A glutamate wedged between two prolines marks this site on the CoA-binding protein from the FCB group. It lies on a surface made mostly of loops, where flat proline rings sit beside charged side chains, and the binder facing it is a nanobody (VHH).

Target sequence: MEIQQAITTFLSAPAFAVAGASKNRSKYGNKILRCYLQNGRTAFPINPGCSDVEGHKCYTSISALPEPIESLSIITSPDVTARVVEEAIKSCVRNIWMQPGATHAGAIQRAEDAGLNVISGGPCVLVVLGYQEEA

Starting nanobody: QVQLQESGGGLVQAGGSLRLSCAASGNISSIETVGWYRQAPGKEREFVAGIVDDRTHLADSVKGRFTISRDNAKNTVYLQMNSLKPEDTAVYYCAARLGYDTDPYWGQGTQVTVSS

Co-folded model of the target and the binder:
Amino acid sequence: MEIQQAITTFLSAPAFAVAGASKNRSKYGNKILRCYLQNGRTAFPINPGCSDVEGHKCYTSISALPEPIESLSIITSPDVTARVVEEAIKSCVRNIWMQPGATHAGAIQRAEDAGLNVISGGPCVLVVLGYQEEA
Amino acid sequence: QVQLQESGGGLVQAGGSLRLSCAASGNISSIETVGWYRQAPGKEREFVAGIVDDRTHLADSVKGRFTISRDNAKNTVYLQMNSLKPEDTAVYYCAARLGYDTDPYWGQGTQVTVSS
């Protein structure tokens, strides 16, 4: 799938989840959540170590999410990414966006073999949606 | 304000069927997503089935046995549960997100008990 088509498909979902969300506003896991919110998109943070992020309930896992989520942003270390992708394959997730630094080659292969739409290798949702820090 | 009300739970023998309903009322413009979840005693709540736009999703444990549908004229979502097993015993909850709301609305839950 061409990268622009993959991005368009990913962003067509009615809601998003952010694996690796963070309470720390200087971290990309926080900025990505805020990016979705400032663009009028519904997004759910996932981090088993947090109870809330930016005033939104934070969920422990994909299976704990309060609605079926088809598009998942991943901003975790590569080893965690591999575990998150295995969970995603068993869920409603159909689109995965691995942010720079979260890439895991084996996880990409696993997701693609399972038929998921995978964005990796450089594209950043902050750039695509025009994230603004002051927003 | 929006309210979700589950109904259709009850006691049924293994192999039987139940149809759960989740009716939405209040000031509703449209249902964006809806899901059914269940929680058995001593377990975490788990996803069962959902609708996102026109796409349906089923958890692996219920594929081939459960179906999900909705009637937009009645703002109601149905979970048809066939070939029920004792392992399906749980409180079943519906949850729906409407419009730009970031938090879902949850129903009160309805008990499903499957006896062997």
């Amino acid at each position: 799938m061409e990268i622009q088509q993959a991005i368009t498909t990913f962003l067509s979902a009615p809601a998003f989840a952010v694996a690796g969300a963070s309470k720390n506003r200087s971290k990309y896991g926080n900025k990505i959540l805020r990016c979705y919110l400032q663009n009028g998109r519904t997004a759910f943070p996932i981090n088993p170590g947090c109870s809330d992020v930016e005033g939104h309930k934070c969920y422990t896992s994909i299976s704990a999410l309060p609605e079926p989520i088809e598009s998942l942003s991943i901003i975790t270390s590569p080893d965690v990414t591999a575990r998150v992708v295995e969970e995603a394959i068993k869920s409603c997730v159909r689109n995965i966006w691995m942010q720079p630094g979260a890439t895991h080659a084996g996880a990409i292969q696993r997701a693609e073999d399972a038929g998921l739409n995978v964005i990796s290798g450089g594209p950043c949702v902050l750039v695509v949606l025009g994230y603004q820090e002051e927003a | 304000q929006v309210q979700l009300q589950e109904s259709g739970g009850g006691l049924v023998q293994a192999g039987g069927s139940l149809r759960l309903s989740c009716a939405a009322s209040g000031n509703i413009s449209s249902i964006e997503t809806v899901g059914w979840y269940r929680q058995a005693p001593g377990k975490e709540r788990e996803f069962v089935a959902g609708i996102v736009d026109d796409r349906t999703h089923l958890a692996d444990s219920v594929k081939g046995r459960f179906t999900i549908s909705r009637d937009n004229a009645k703002n109601t979502v149905y979970l048809q549960m066939n070939s029920l097993k004792p392992e399906d015993t749980a409180v079943y909850y519906c949850a729906a997100r409407l419009g730009y709301d970031t938090d879902p609305y949850w129903g009160q839950g309805t008990q499903v008990t499957v006896s062997s």

Every structure and binding outcome here is a computed prediction, and none has been measured. Residues are numbered sequentially along each chain, without an antibody numbering scheme.

That glutamate is the target's Glu67, flanked by Pro66 and Pro68. At the start it pairs with the nanobody's Arg97 in CDR3 and hydrogen-bonds to Thr33 in CDR1. The nanobody's CDR2 covers the target's Pro14 and Glu70, while framework residues Tyr37, Phe47 and Trp106 lie against the flanking prolines. Each variant is made from the working design, the best so far, and compared with it.

Arg55 to Thr, in the nanobody's CDR2, weakens predicted binding. The arginine forms a salt bridge with the target's Glu70, although it also sits near the like-charged Arg94. With threonine, the model finds no reliable placement for the nanobody. A short, neutral side chain removes both attraction and repulsion, and the attraction appears to matter more.

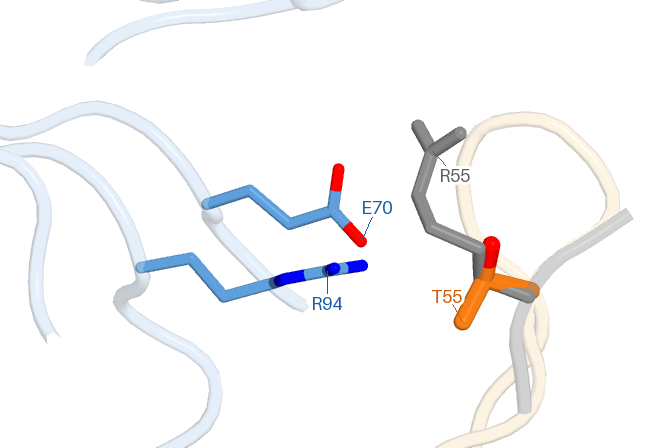
Arg55 to Thr, overlaid on the earlier design's pose near Glu70 and Arg94, with the old side chain gray, the new one orange and target residues blue. In every panel, a dashed line is a polar contact in that particular model; the discussion ignores those that don't recur across predictions.

Val52 to Ile, also in CDR2, makes the nanobody less likely to bind, by the model. Valine nestles among the target's Pro14, Pro68 and Glu70. Isoleucine is just one carbon larger, yet the complex becomes uncertain, which suggests that valine already suits the available space.

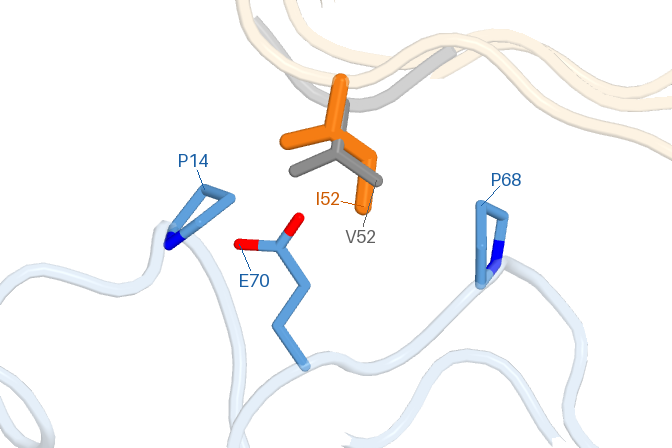
Val52 to Ile beside the target's Pro14, Pro68 and Glu70.

For Arg97 to Tyr in CDR3, the predicted effect is negative. The arginine makes its salt bridge with the target's Glu67 while hydrogen-bonding to Thr42 and the backbone of Pro14. Tyrosine has neither the charge nor the spread of hydrogen-bond donors to do all this, a likely reason that no dependable pose emerges.

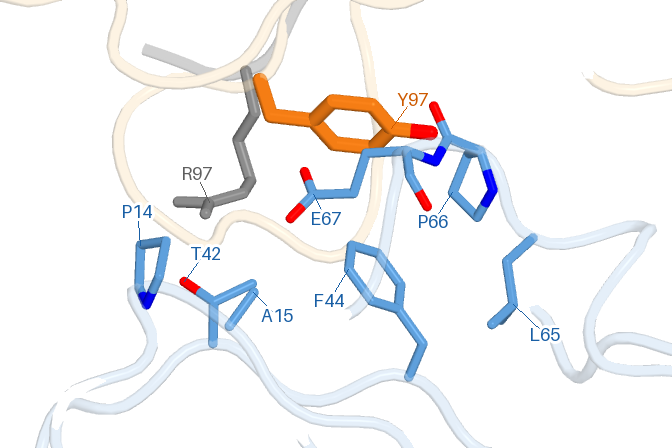
Arg97 to Tyr, overlaid on the earlier design's pose near the target's Pro14, Thr42 and Glu67.

Combining Val52 to Lys with Thr102 to Asn gives weaker predicted binding and an unresolved pose. Lysine brings a long, charged chain to the spot where valine meets the target's prolines. Thr102, in CDR3, only grazes the target's Thr42 and Phe44. The lysine is the more natural suspect, but the pair cannot be separated.

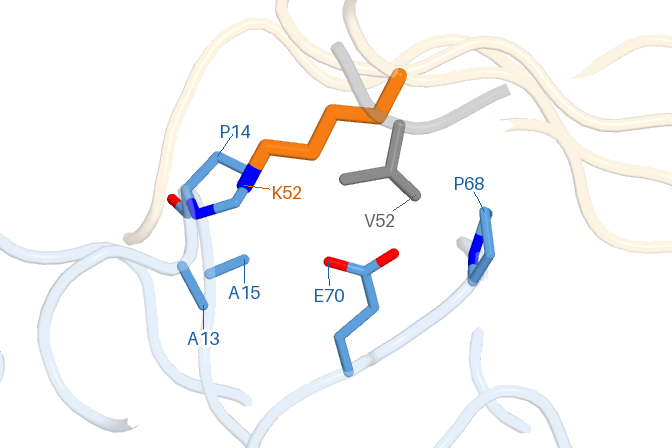
Val52 to Lys, overlaid on the earlier design's pose near the target's Pro14, Pro68 and Glu70.

With Asp53 to Arg in CDR2, predicted binding is much stronger. The aspartate hardly reaches the target's Pro14, whereas arginine lies against that ring and hydrogen-bonds to the backbone of Ser12. Its length probably explains the gain, offering a hydrocarbon stretch to the proline and a donor to the backbone beyond. Arg53 joins the working design.

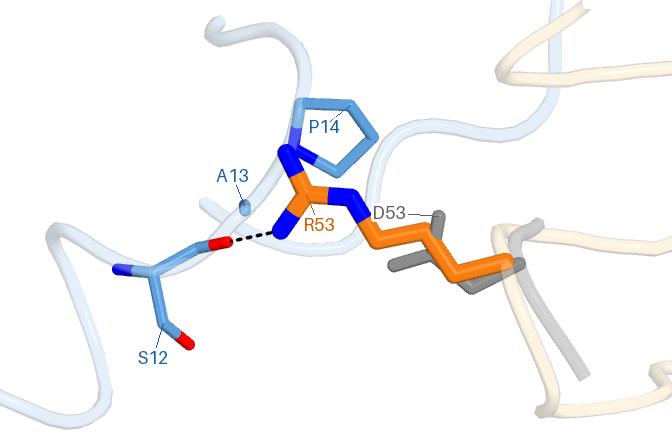
Asp53 to Arg beside the target's Ser12, Ala13 and Pro14.

Val52 to Ile together with His57 to Tyr has a strongly negative predicted effect. His57, in CDR2, hydrogen-bonds to the target's Glu70 and rests against Cys92, close to the patch that valine covers. The variant has no trustworthy pose. Enlarging both side chains may disturb the fit around Glu70, though the share due to tyrosine is unknown.

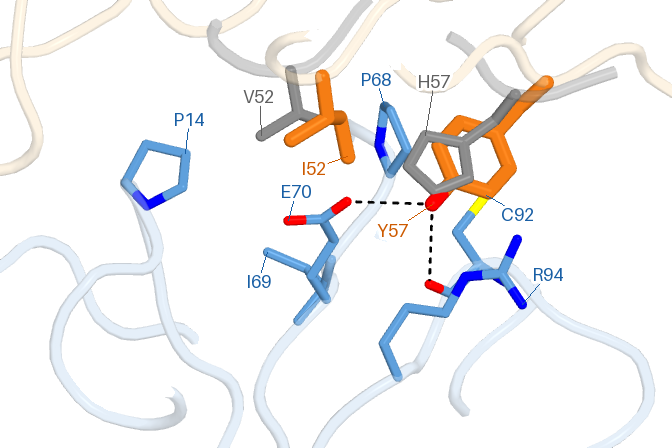
Val52 to Ile and His57 to Tyr near the target's Pro14, Pro68, Glu70 and Cys92.

Pro104 to Arg, in CDR3, leaves the nanobody less likely to bind in the model. Proline simply rests on the target's Pro66. Arginine keeps that contact, hydrogen-bonds to the Pro66 backbone and forms a salt bridge with Glu67. Elsewhere, the nanobody's Thr33 gains contact with Pro68, but Arg97 loses its hydrogen bond to Thr42. The new bonds may come at the cost of unsettling the existing network, or of losing proline's rigidity.

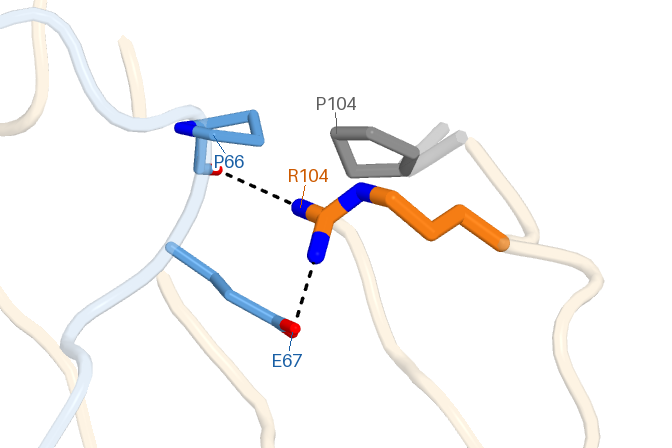
Pro104 to Arg beside the target's Pro66 and Glu67.

Val52 to Ile on its own, now with Arg53 next door, makes predicted binding much weaker. Valine's contacts with the target's Pro14, Pro68 and Glu70 again give way to an uncertain complex. The extra grip from Arg53 does not appear to make this position more tolerant.

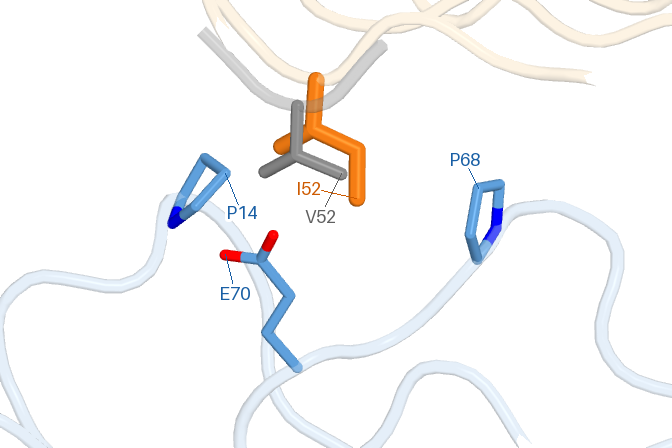
Val52 to Ile among the target's Pro14, Pro68 and Glu70.

When Val52 to Ile is paired with Thr56 to Leu, the nanobody is far less likely to bind, by the model. Thr56, in CDR2, has no lasting contact with the target, and the variant cannot be placed with confidence. Isoleucine alone suffices for such a loss, so little can be said of leucine except that it offers no rescue.

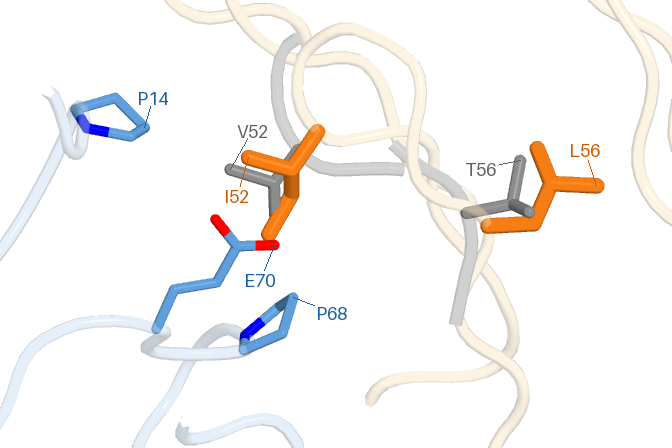
The variant carrying Val52 to Ile and Thr56 to Leu, near the target's Pro14, Pro68 and Glu70.

Arg97 to Ile with Gly99 to Ala sharply weakens predicted binding, leaving no convincing pose. Isoleucine's hydrocarbon side chain cannot replace arginine's bonds to the target's Glu67, Thr42 and Pro14 backbone. Gly99 has no consistent target contact, so the missing arginine is the likelier cause, though alanine could also alter the CDR3 loop.

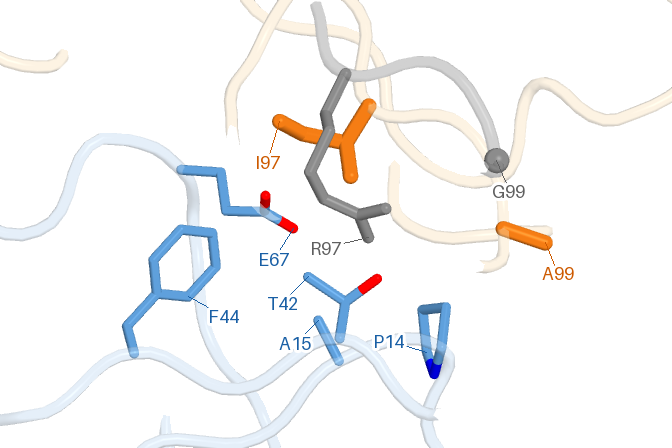
Arg97 to Ile and Gly99 to Ala, with the target's Pro14, Thr42 and Glu67.

The predicted effect of Arg97 to Pro plus Asp101 to Glu is strongly negative. Proline gives up the same polar network and constrains the backbone at the base of CDR3. Asp101 only brushes the target's Thr42, and glutamate preserves its charge. The model settles on no pose, plausibly because of position 97, although neither mutation is isolated.

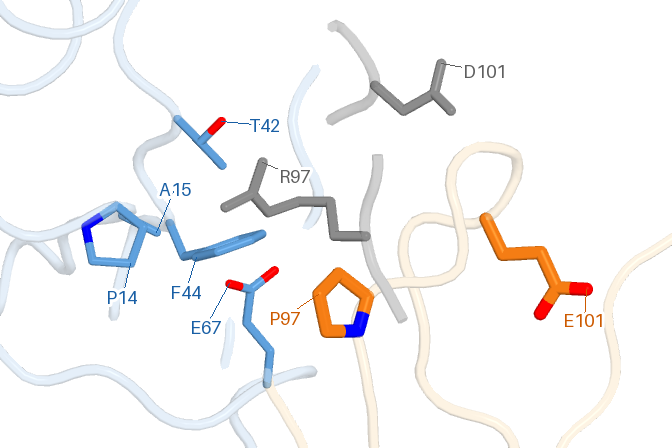
Arg97 to Pro and Asp101 to Glu, with the target's Pro14, Thr42 and Glu67.

Arg97 to Asp makes the nanobody much less likely to bind, according to the model. The charge that paired with the target's Glu67 is reversed, the hydrogen-bond donors are gone, and no reliable complex forms. This single mutation supports the inference that the position needs arginine's reach and positive charge.

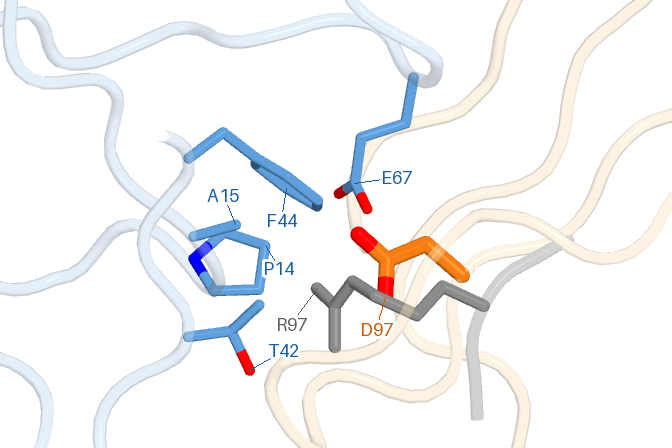
Arg97 to Asp, overlaid on the earlier design's pose near the target's Pro14, Thr42 and Glu67.

Tyr100 to Arg, in CDR3, leaves predicted binding essentially unchanged. Tyrosine has no persistent target contact, while the new residue hydrogen-bonds through its backbone to the target's Thr42. Meanwhile, the nanobody's Tyr37 loses its hydrogen bond to the target's Pro66 backbone. Gain and loss may cancel, and the working design stays as it is.

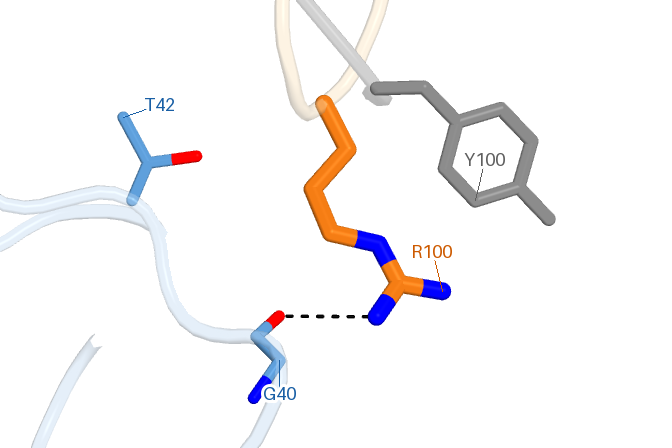
Tyr100 to Arg near the target's Gly40 and Thr42.

Gly99 to Pro together with Tyr100 to Arg strengthens predicted binding. Neither original residue holds the target, and afterwards Pro99 only skims the target's Thr42 while Arg100 makes no stable contact. The contacts therefore do not explain the gain. Since Arg100 alone was neutral, proline seems to matter, by itself or with arginine, perhaps by stiffening CDR3 in a useful shape. Both mutations enter the working design.

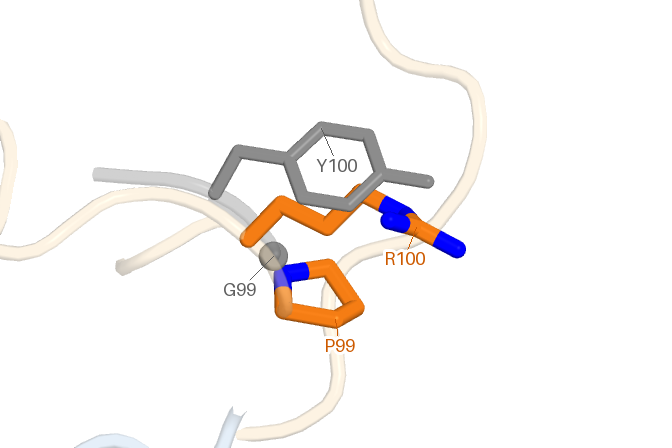
Gly99 to Pro and Tyr100 to Arg, with no target residue close enough to be drawn.

Gly35 to Phe with His57 to Val makes predicted binding far weaker, and the pose is no longer well defined. His57 now touches the target's Arg94 as well as Glu70 and Cys92, and valine cannot supply its hydrogen bond to Glu70. Gly35, at the end of CDR1, has no regular target contact, but a large ring there could crowd neighboring side chains. Either mutation could be responsible.

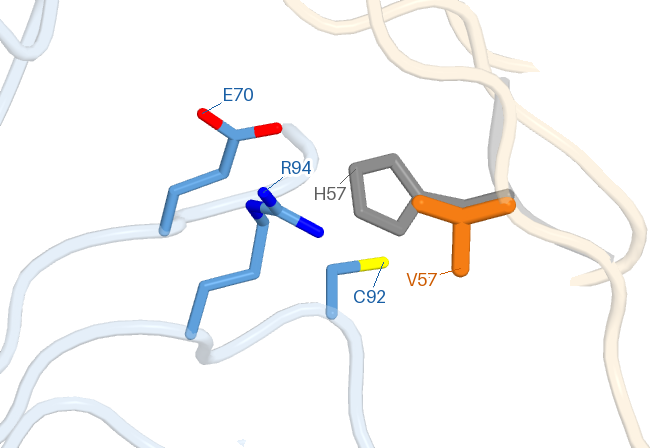
His57 to Val, overlaid on the earlier design's pose near the target's Glu70, Cys92 and Arg94.

Pro104 to Arg, in the updated CDR3, has a strongly negative predicted effect. Arginine again adds bonds to the target's Pro66 backbone and Glu67, and the nanobody's His57 and Arg100 pick up contacts with Pro68 and Gly40, respectively. However, its Thr33 and Tyr37 lose their hydrogen bonds to Glu67, and Thr33 leaves the target's Pro14. As before, a second arginine at Glu67 seems to disrupt more than it adds.

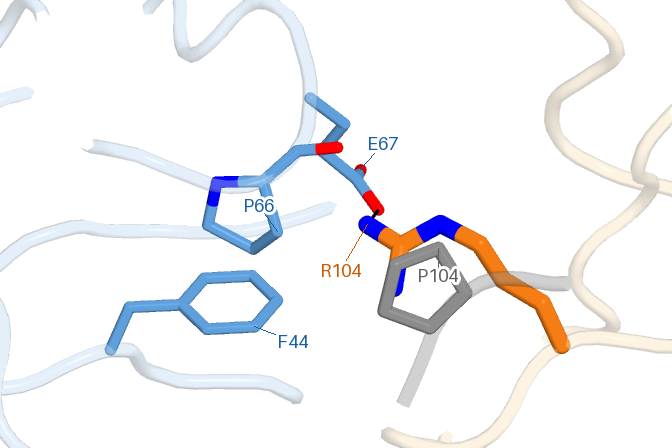
Pro104 to Arg near the target's Phe44, Pro66 and Glu67.

Val52 to Ile and His57 to Tyr, made in this working design, leave the nanobody much less likely to bind, by the model. Here the pose holds. Isoleucine keeps valine's partners, and tyrosine keeps the hydrogen bond to the target's Glu70 while trading contact with Arg94 for Pro68. Yet the nanobody's Thr33 and Tyr37 lose their hydrogen bonds to Glu67, and Thr33 loses the target's Pro14. The bulkier pair may shift the nanobody enough to loosen contacts elsewhere.

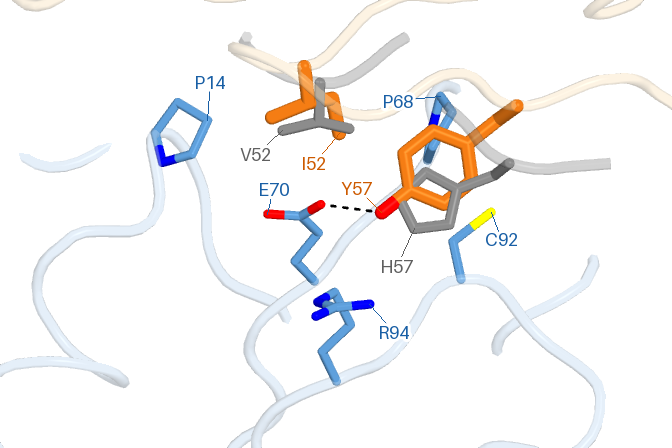
Val52 to Ile and His57 to Tyr near the target's Pro14, Pro68, Glu70, Cys92 and Arg94.

Arg53 to Pro with Thr102 to Ser greatly weakens predicted binding and leaves the placement uncertain. Proline cannot make arginine's hydrogen bond to the target's Ser12 backbone and may distort CDR2. Serine lacks the methyl group of Thr102, which now rests on the target's His56. The earlier gain from Arg53 points to its loss as a cause, but serine may contribute.

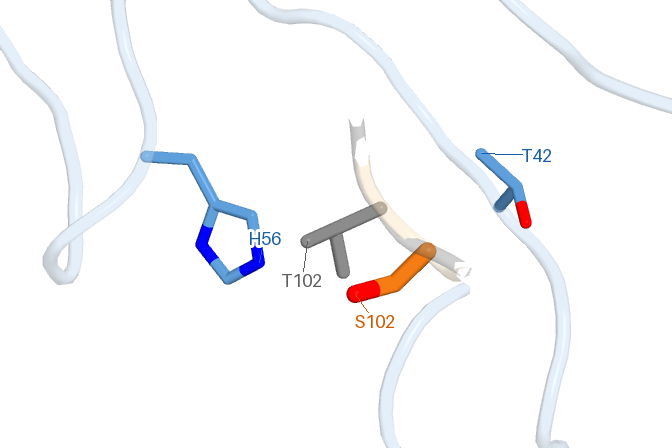
Thr102 to Ser near the target's Thr42 and His56.

The best design overall carries Asp53 to Arg, Gly99 to Pro and Tyr100 to Arg. Its predicted binding is much stronger than the starting nanobody's, and its interface is modelled with confidence.

Final nanobody: QVQLQESGGGLVQAGGSLRLSCAASGNISSIETVGWYRQAPGKEREFVAGIVRDRTHLADSVKGRFTISRDNAKNTVYLQMNSLKPEDTAVYYCAARLPRDTDPYWGQGTQVTVSS

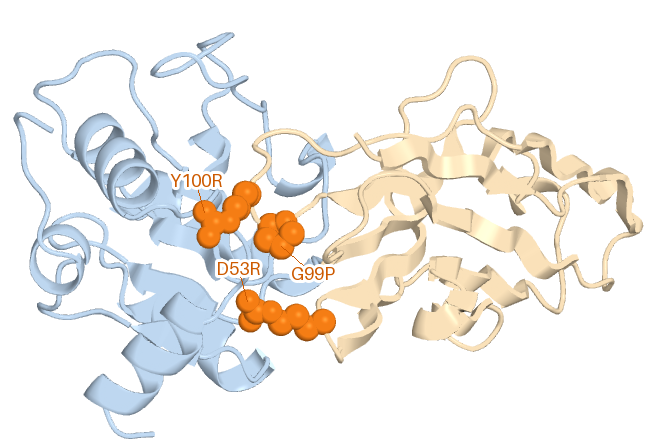
The whole final complex, with the target pale blue, the nanobody pale orange and side chains that differ from the start shown as orange spheres.

For this target, the predictions favor a binder that serves both glutamates and covers the nearby prolines. The target's Glu67 suits an arginine at nanobody position 97, which also reaches Thr42 and the Pro14 backbone, supported by hydrogen bonds from Thr33 and Tyr37. The target's Glu70 suits a positive charge at position 55 and a compact hydrogen-bonding ring, histidine, at 57, although that position was changed only alongside others.

Between the target's Pro14 and Pro68, the model prefers a small, nonpolar valine at nanobody position 52, with a long arginine at 53 extending to the Ser12 backbone. It favors the nanobody's Pro104 against the target's Pro66, and Pro99 with Arg100 in CDR3. Phe47, never varied, covers the target's Pro68 and Cys92. The predictions argue against enlarging position 52, removing the arginines at 53, 55 or 97, and adding an arginine at 104, whose new salt bridge comes with the loss of established hydrogen bonds.